The target is citrate lyase holo-[acyl-carrier protein] synthase from Propionivibrio.

Target sequence: MNSLLDAREQRQAALLDVLRDGPEALVFVSLNIAGRDKWPDGAEAMFAWALRQTLAACAQSSPAVLAHDALGSYAIVFGTAAPELKRRMVSIESAEAAARLVDLDVYDASGIQIGRQELGLAPRTCLLCAEPAVDCMRAKRHPVEEVIARTHELLSNFRA

Starting minibinder sequence: QSFSDVERKRIIYRILKKLIKKGKKEEVKELIDKFIFKFFENYSDDFFYYFTDDILELLKEEA

Predicted complex (target, then binder):
Amino acid sequence: MNSLLDAREQRQAALLDVLRDGPEALVFVSLNIAGRDKWPDGAEAMFAWALRQTLAACAQSSPAVLAHDALGSYAIVFGTAAPELKRRMVSIESAEAAARLVDLDVYDASGIQIGRQELGLAPRTCLLCAEPAVDCMRAKRHPVEEVIARTHELLSNFRA
Amino acid sequence: QSFSDVERKRIIYRILKKLIKKGKKEEVKELIDKFIFKFFENYSDDFFYYFTDDILELLKEEA
């Protein structure tokens, strides 16, 4: 059984379950770690930082969900005003170079994800170059070994 | 009634699991190229780059 795909599907199930509680918005807090080791040294500190920033931005004392699976730790935090919430999450994701590994995905009450594009914001750049990440991934511009090395570099340079 | 993005992602992951288990490599590539890139292109979610490598590794293991 593929534990990574099971984890990805189960994360969506967790989001659906929380959405039944009727929040105005949600933030899904996770890290985007390249390679087979989804929880290398430094990941715990970066996740804890991301969760603290998200809780503060949402005026919450604790997440609705805090869990650990094959992809690492994740949290779901209740929020309000999904478009404004996404702008605040982008600010956290952009706070420093190492925060590039932080994914703060915003969903509205209906489970529709709010993206950077619909807010008129620039897409996230590649870990390795100035191009949009999606363009580099589609073109397979960088060897995965270089992406993994950059991921570990960012984790090692992160200051909690 | 339309599916939420959460429901759509869940369905995509279920389809991927099924195709990988059956060894349907070209269908997996097609799904990645048509749905997953297009779906995540409009969101600030770049896990797909690393997710694609995970999928390719799975296709090696299932072969």

All structures and binding outcomes described here were computed, and none was measured.

The first mutant combined Arg14Lys, Tyr43Lys and Tyr50Phe. Arg14 had formed a salt bridge with the target's Glu9, Tyr43 had rested on its Gln113, and Tyr50 on its Asn32, Ala34, Leu127 and Val147. The mutant was predicted to engage the target better than the starting design, and became the template. Both lysines kept the old contacts, while Phe50 traded Val147 for Ile33. Shedding a hydroxyl may have suited this largely nonpolar patch, though the replacements were not tested separately.

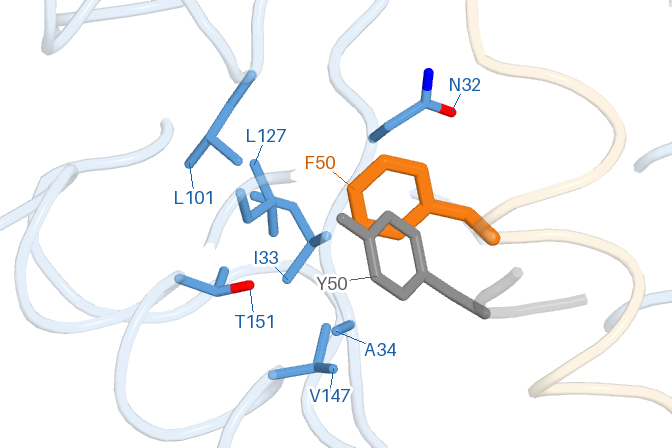
Tyr50Phe near the target's Asn32, Ile33, Ala34 and Leu127, with the old side chain gray, the new one orange and target residues blue. Dashes in these pictures mark polar contacts in a single prediction; the text counts only contacts that most of the models share.

Next came Glu41Trp, Asp45Trp, Phe50Ile and Leu56Tyr. Glu41 had paired with the target's Arg138, Asp45 had touched its Arg124, Phe50 had filled the Ala34 patch, and Leu56 had grazed Lys140. Predicted affinity stayed about where it was, so the template stood. Both tryptophans reached the target's Val134, Ile50 lost Leu127, and Tyr56 found no lasting partner. New nonpolar contact perhaps offset the lost salt bridge.

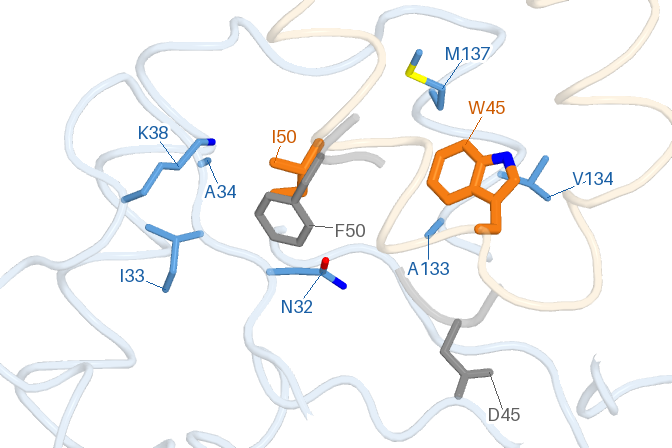
Asp45Trp and Phe50Ile near the target's Ala34, Ala133 and Val134, with the old binder laid onto the new pose.

Asp5Asn, Lys17Arg, Glu41Tyr and Glu57Met were then made together. Asp5 had held the target's Gly111 to Gln113, Lys17 had bridged its Asp6 and Glu9, Glu41 its Arg138, and Glu57 had brushed Arg36. The computed outcome was a decline, and the template was kept. Arg17 preserved the bridges and Met57 lay on Arg36, but Tyr41 made no steady contact. The binder's Val6 also lost its backbone hydrogen bond to Gly111, and its Arg10 the bridge to Glu9, suggesting a loosened first helix.

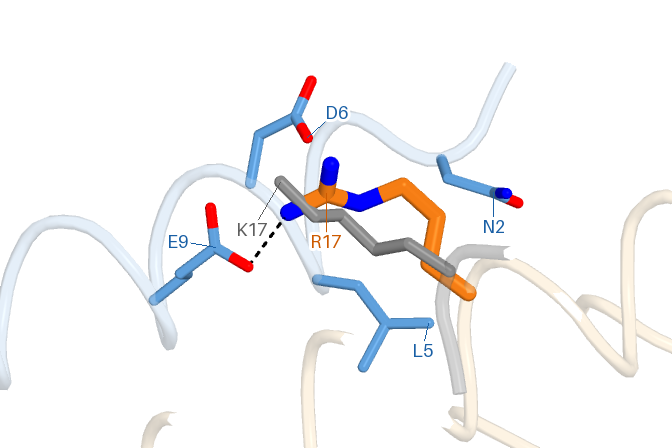
Lys17Arg beside the target's Leu5, Asp6 and Glu9.

Ser44Gly and Asp53Glu altered residues that had only skimmed the target, at Gln113 and at Met137 and Val144 respectively. The target was engaged about as well as by the template in the model, and neither was adopted. Both new residues remained marginal, which probably explained the indifference.

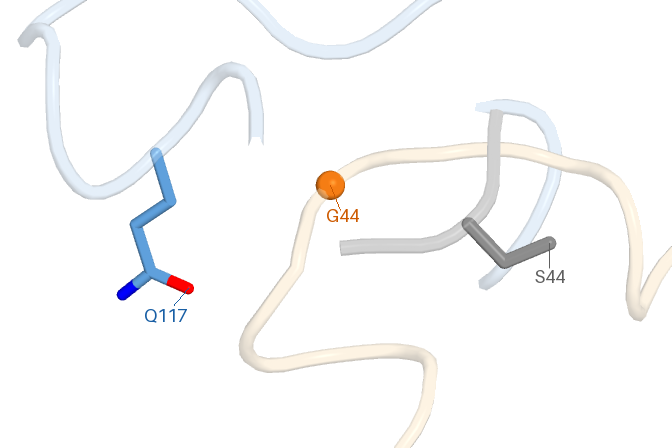
Ser44Gly near the target's Gln117, with the old binder laid onto the new pose.

Another mutant carried Arg10Tyr, Leu16Ile and Phe51Leu. Arg10 had bridged the target's Glu9 and lain along its Gln12 and Ala13; the binder's Leu16 and Phe51 had both touched the target's Leu5, and Phe51 also its Arg8. Predicted affinity held level, leaving the template unchanged. Tyr10 reached the target's Leu16, apparently exchanging a salt bridge for packing, while Ile16 kept Leu5 and Leu51 kept only Arg8.

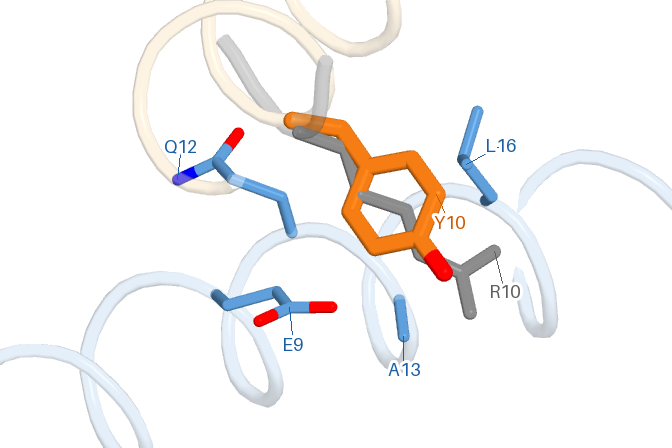
Arg10Tyr against the target's Glu9, Gln12, Ala13 and Leu16.

The binder then received Tyr49Glu and Asp53Leu. Tyr49 had sat against the target's Cys126, Leu127, Ala133 and Val147, while Asp53 had been peripheral. Modelled binding showed no real change, and the template stayed. Glu49 paired with the target's Arg100, and Leu53 settled on its Met137, Val144 and Val147, possibly making up for the missing ring.

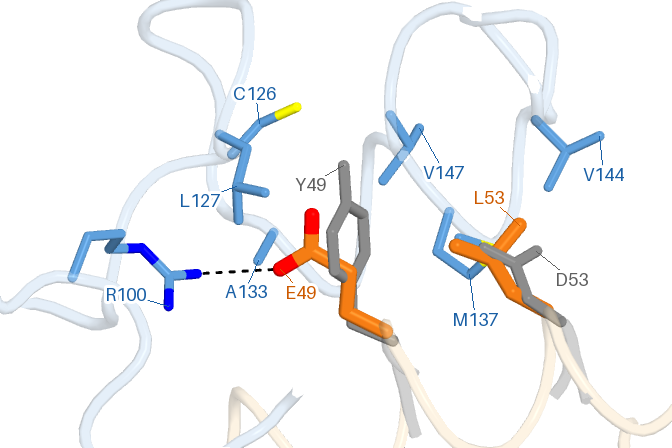
Tyr49Glu and Asp53Leu among the target's Arg100, Leu127, Met137, Val144 and Val147.

Glu7Met, Tyr13Asn, Phe50Gln and Asp53Lys followed. Glu7 had touched the target's Leu16, Tyr13 had covered its Arg8, Glu9 and Gln12, Phe50 had occupied the Ala34 patch, and Asp53 had hovered by Val144. The mutant was predicted to engage the target worse than the template and was dropped. Met7 kept its contact and Lys53 stayed marginal, but Asn13 only hydrogen-bonded to the backbone of the target's Leu5, and Gln50 lost Ile33 and Leu127. Removing the aromatic surfaces was the likely cost.

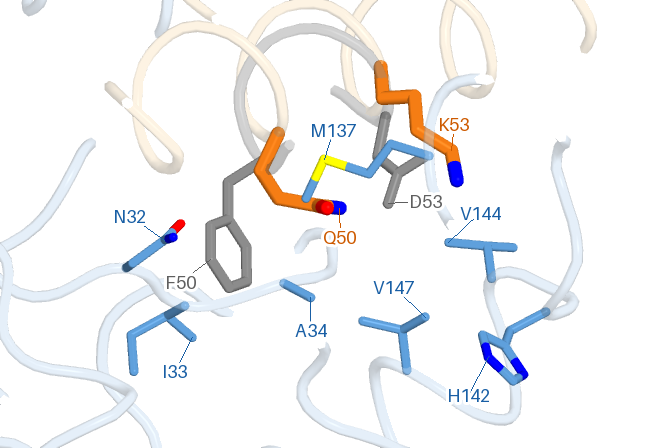
Phe50Gln and Asp53Lys near the target's Asn32, Ala34 and His142.

Tyr13Ser and Lys17Val both faced the target's first helix, where Tyr13 had covered Arg8, Glu9 and Gln12 and Lys17 had bridged Asp6 and Glu9. Computed affinity fell, and the template was retained. Ser13 touched only Glu9, Val17 only Leu5, and the binder's Lys14 lost its bridge too. Short, neutral side chains presumably could neither cover this helix nor complement its acids.

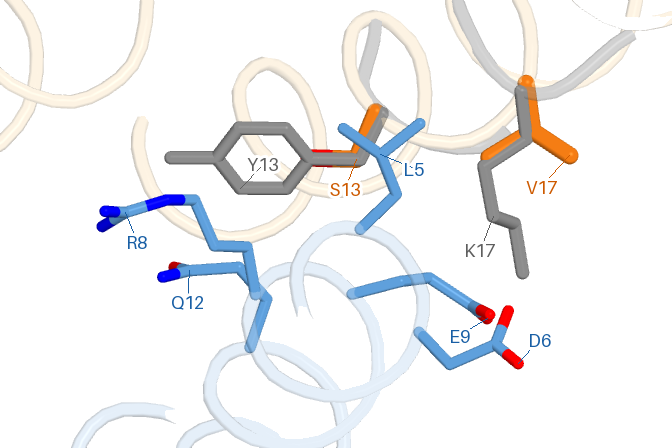
Tyr13Ser and Lys17Val facing the target's Leu5, Asp6, Arg8, Glu9 and Gln12.

Arg10Tyr and Ser44Gly returned alongside Phe40Asp and Leu58Asp. Arg10 had bridged the target's Glu9, Ser44 had grazed its Gln113, Leu58 had touched its Asn2, and Phe40 had lacked a steady partner. The predicted outcome was an improvement, and this became the template. Tyr10 again reached the target's Leu16, Asp40 met its Val134, and Gly44 and Asp58 made only glancing contacts. The binder's Lys43 gained a backbone hydrogen bond with the target's Arg116. Since Tyr10 and Gly44 had appeared in neutral mutants, the aspartates or the combination may have been responsible.

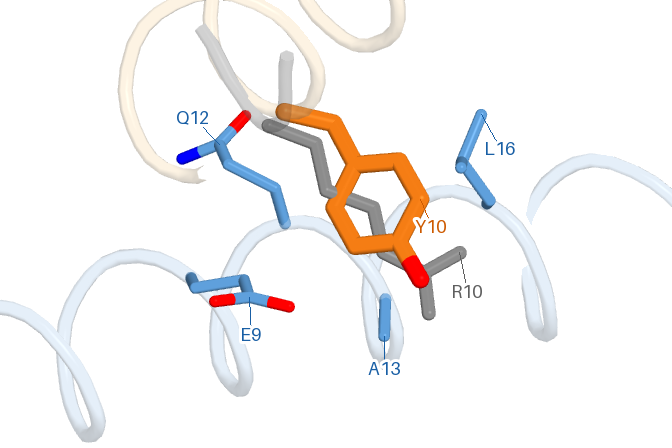
Arg10Tyr alongside the target's Glu9, Gln12 and Leu16.

Lys14Gln, Phe37Leu, Asp45Trp and Phe51Tyr were tried next. Lys14 had bridged the target's Glu9, Phe37 had lain on its Met137 and Arg138, Asp45 had now been paired with its Lys86 and Arg116, and Phe51 had touched its Leu5 and Arg8. Predicted engagement was far worse, so the template stood. The pose shifted: Trp45 moved to Ala133 and Met137, Gln14 lost the bridge, Leu37 lost Met137, and Tyr51 scarcely reached Arg8. Trp45 had been tolerated earlier, but here it removed salt bridges, which may have mattered.

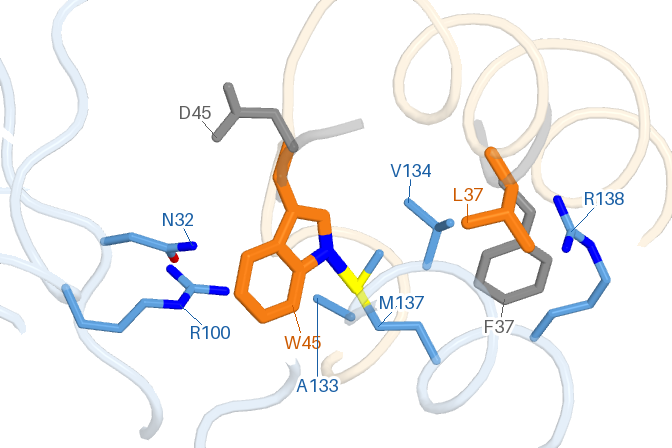
Asp45Trp and Phe37Leu near the target's Ala133, Met137 and Arg138, with the old binder laid onto the new pose.

Ile55Val and Glu57Ile lay in the binder's third helix, where Ile55 had touched the target's Leu5 and Glu57 had bridged its Arg36. Predicted affinity rose, and both entered the template. Val55 drew back from the target, whereas Ile57 packed against its Leu4 and Arg36, and the binder's Asp58 settled onto Ser3 and Leu4. Closer packing here plausibly outweighed the salt bridge.

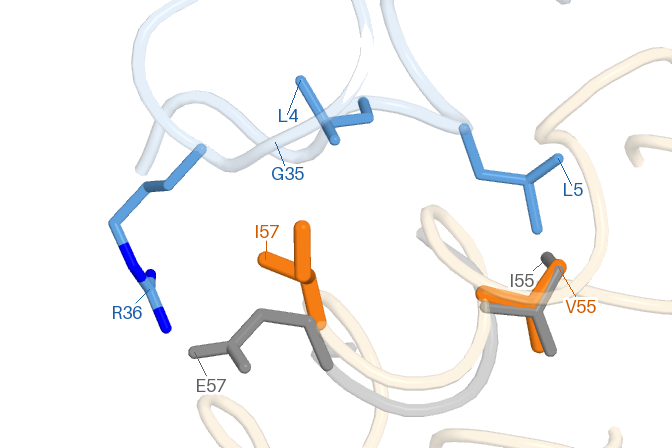
Glu57Ile and Ile55Val near the target's Leu4, Leu5 and Arg36.

The binder next took Leu19Tyr, Phe37Glu and Phe47Ser. Its Leu19 had made no steady contact, Phe37 had rested on the target's Met137 and Arg138, and Phe47 now lay on its Asp105, Gln113 and Gly115. Computed binding declined, and the mutant was set aside. Tyr19 found no partner, while Glu37 and Ser47 hardly reached the target, again implicating lost aromatic packing.

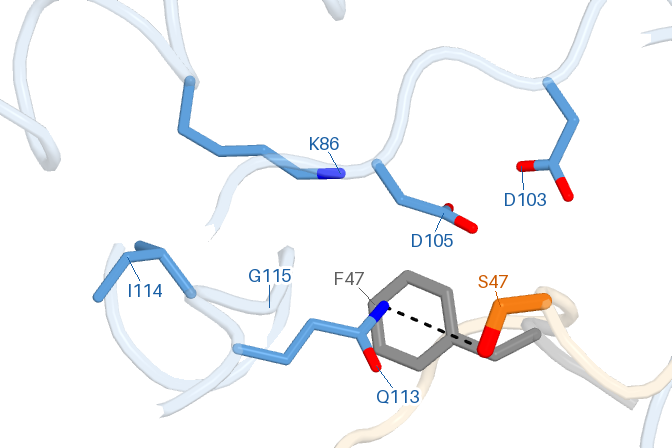
Phe47Ser near the target's Asp103, Asp105, Gln113 and Gly115.

Leu16Ile, Asn42Val and Asp53Glu changed residues that had merely brushed the target's Leu5, Gln117 and Val144, respectively. The target was predicted to be engaged far worse than by the template, which remained. Ile16 and Glu53 actually packed closer and Val42 stayed marginal, so their own contacts did not explain the result. The binder's Phe47, however, lost its packing, hinting that Val42 had disturbed the nearby loop.

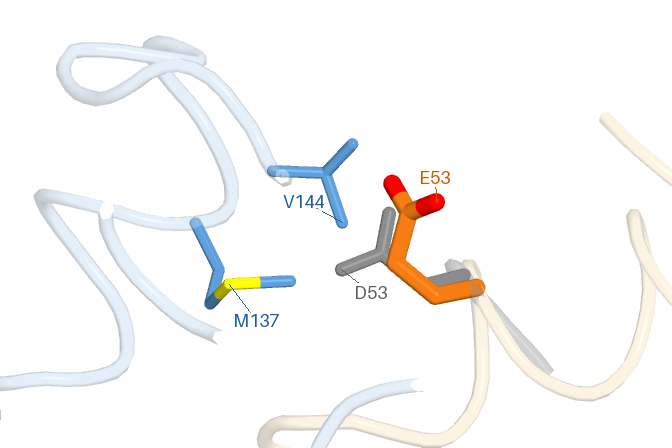
Asp53Glu beside the target's Met137 and Val144.

Phe47Ser was then paired with Tyr49Glu. Phe47 had covered the target's Asp105, Gln113 and Gly115, and Tyr49 had packed among its Arg100, Leu127, Ala133 and Met137. Modelled affinity fell, and neither was kept. Ser47 made only faint contact, and Glu49 turned to the target's Arg8 and Asn32. Its new salt bridge with Arg8 apparently could not replace both rings, and this time there was no Leu53 to help.

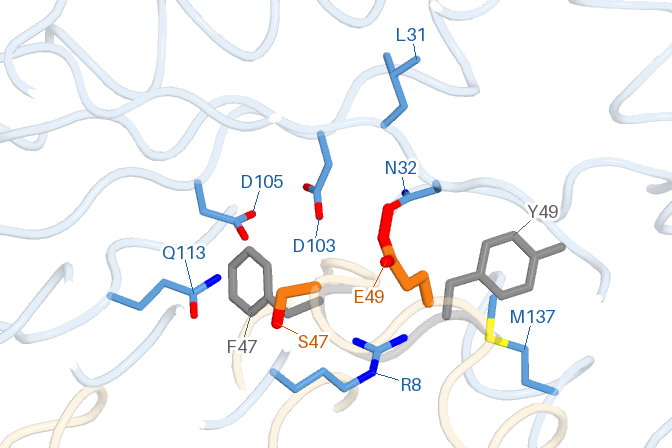
Tyr49Glu and Phe47Ser near the target's Arg8, Asn32, Asp105 and Gln113.

Lys9Ser, Tyr13Val and Leu16Tyr altered the binder's first helix. Lys9 had hydrogen-bonded to the target's Tyr107 and Gln113, Tyr13 had spanned its Leu5, Arg8, Glu9 and Gln12, and Leu16 had grazed its Leu5. The predicted outcome was a steep decline, and the template stayed. Ser9 lost the hydrogen bonds, Val13 lost Gln12, and Tyr16 added nothing. The shorter side chains probably lacked the necessary reach.

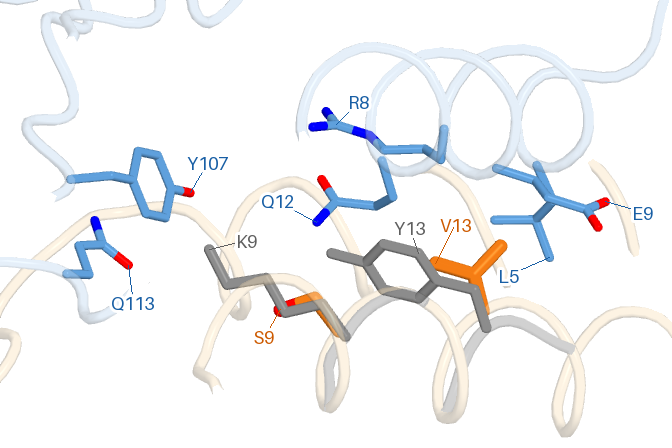
Tyr13Val and Lys9Ser facing the target's Glu9, Gln12, Tyr107 and Gln113.

Tyr13Phe, Lys14Pro and Lys43Arg came together. Tyr13 had covered the target's first helix, Lys14 had bridged its Glu9, and Lys43 had hydrogen-bonded to the backbone of its Gln113, Arg116 and Gln117. Predicted engagement was much poorer than the template's, and the mutant was discarded. Phe13 and Arg43 preserved the old contacts, leaving Pro14 the main suspect: it lost the salt bridge, and proline tends to distort a helix.

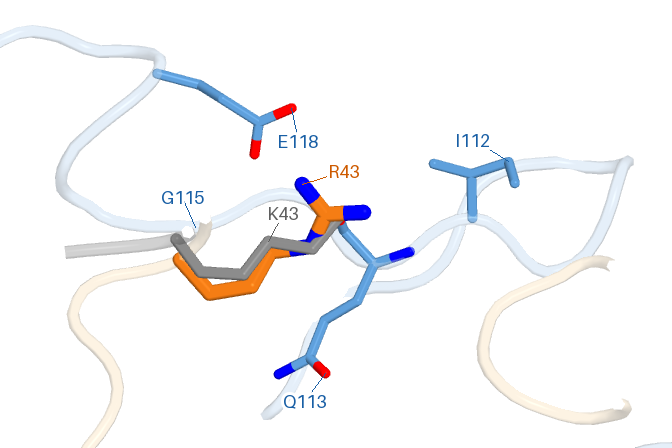
Lys43Arg beside the target's Gln113 and Gly115.

Another mutant combined Lys21Leu, Glu41Pro and Phe51Val. Lys21 had lacked a lasting partner, Glu41 had touched the target's Val134 and bridged its Arg138, and Phe51 had lain on its Leu5 and Arg8. Computed affinity fell, leaving the template in place. Leu21 stayed out of contact, Pro41 nearly let go, and Val51 kept only Arg8. The binder's Phe39, Asp40 and Lys43 also lost contacts, consistent with proline unsettling the second helix.

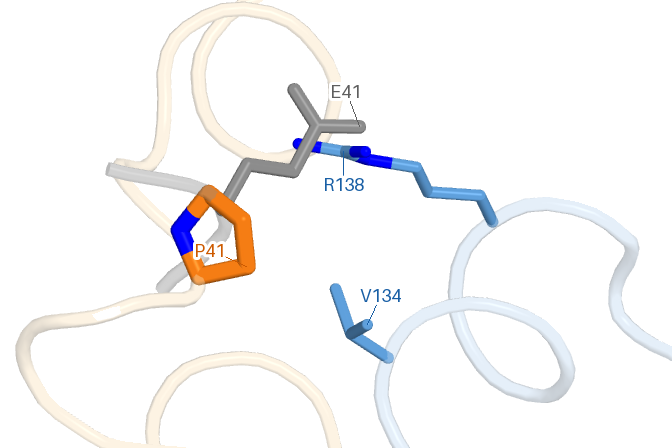
Glu41Pro opposite the target's Val134 and Arg138.

Ser4Tyr, Tyr13Thr and Phe47Arg were then introduced. Ser4 had touched the target's Gly111, Tyr13 its first helix, and Phe47 its Asp105, Gln113 and Gly115. Predicted binding declined sharply, and none was adopted. Tyr4 moved to the target's Ile112, Thr13 lost Leu5 and Gln12, and Arg47 left Gln113 and Gly115 to bridge Asp103 and Asp105. Charge pairing seemingly did not compensate for the lost rings.

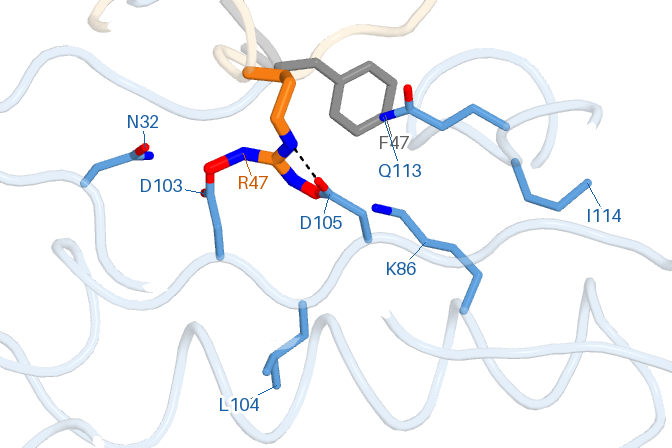
Phe47Arg near the target's Asp103, Asp105 and Gln113.

Ser4Asn was combined with Asp54Tyr. Ser4 had rested on the target's Gly111, and Asp54 had touched its Leu4 and bridged its Arg8 and Lys38. The mutant engaged the target less well in the model, and the template stood. Asn4 hydrogen-bonded to the backbone of the target's Ser110, and Tyr54 reached its Ala34 and Gly35, but the salt bridges vanished. That basic site probably preferred an acid.

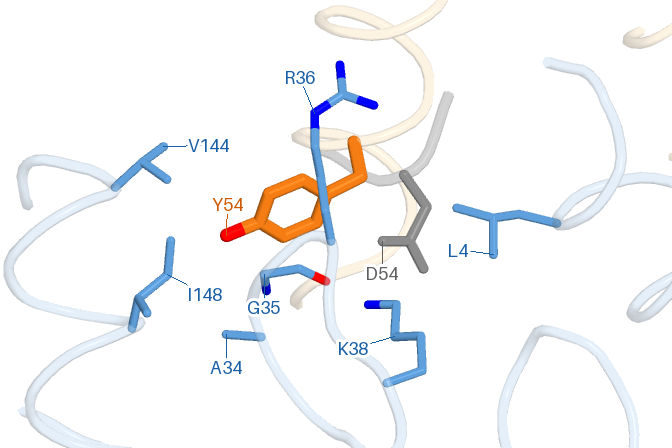
Asp54Tyr among the target's Leu4, Ala34, Gly35 and Lys38.

The best design overall was thus the template completed by Ile55Val and Glu57Ile, which also carried Arg10Tyr, Arg14Lys, Phe40Asp, Tyr43Lys, Ser44Gly, Tyr50Phe and Leu58Asp. It was predicted to bind far better than the starting design, with a confidently modelled interface.

Final sequence: QSFSDVERKYIIYKILKKLIKKGKKEEVKELIDKFIFKFDENKGDDFFYFFTDDVLIDLKEEA

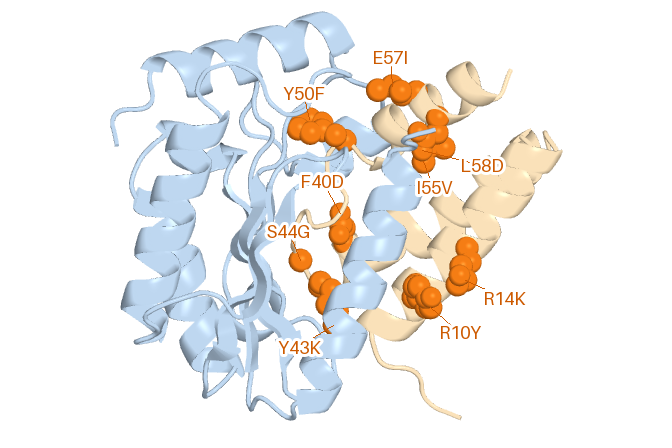
The final complex, with the target pale blue, the binder pale orange and side chains that differ from the start as orange spheres.

No replacement was tested alone, but together the predictions favored aromatic packing framed by complementary charges. In the binder's first helix, that meant Asp5 and Val6 bonded to the backbone of the target's Gly111, a long donor at 9 for its Tyr107 and Gln113, rings at 10 and 13 over its first helix, and positive charges at 14 and 17 for its Asp6 and Glu9.

Further along, they favored binder rings at 37 for the target's Met137 and Arg138, at 47 for its Gln113 and Gly115, at 49 and 50 around its Leu127, and at 51 for its Leu5 and Arg8. Acids suited binder position 41 opposite Arg138, 45 opposite Lys86 and Arg116, and 54 opposite Arg8 and Lys38, while a nonpolar side chain at 57 suited the target's Leu4. The predictions argued against helical prolines, against trading the rings at 13 and 47 for small or charged residues, and against assuming that a residue with little target contact, such as the binder's Asn42, could be replaced freely.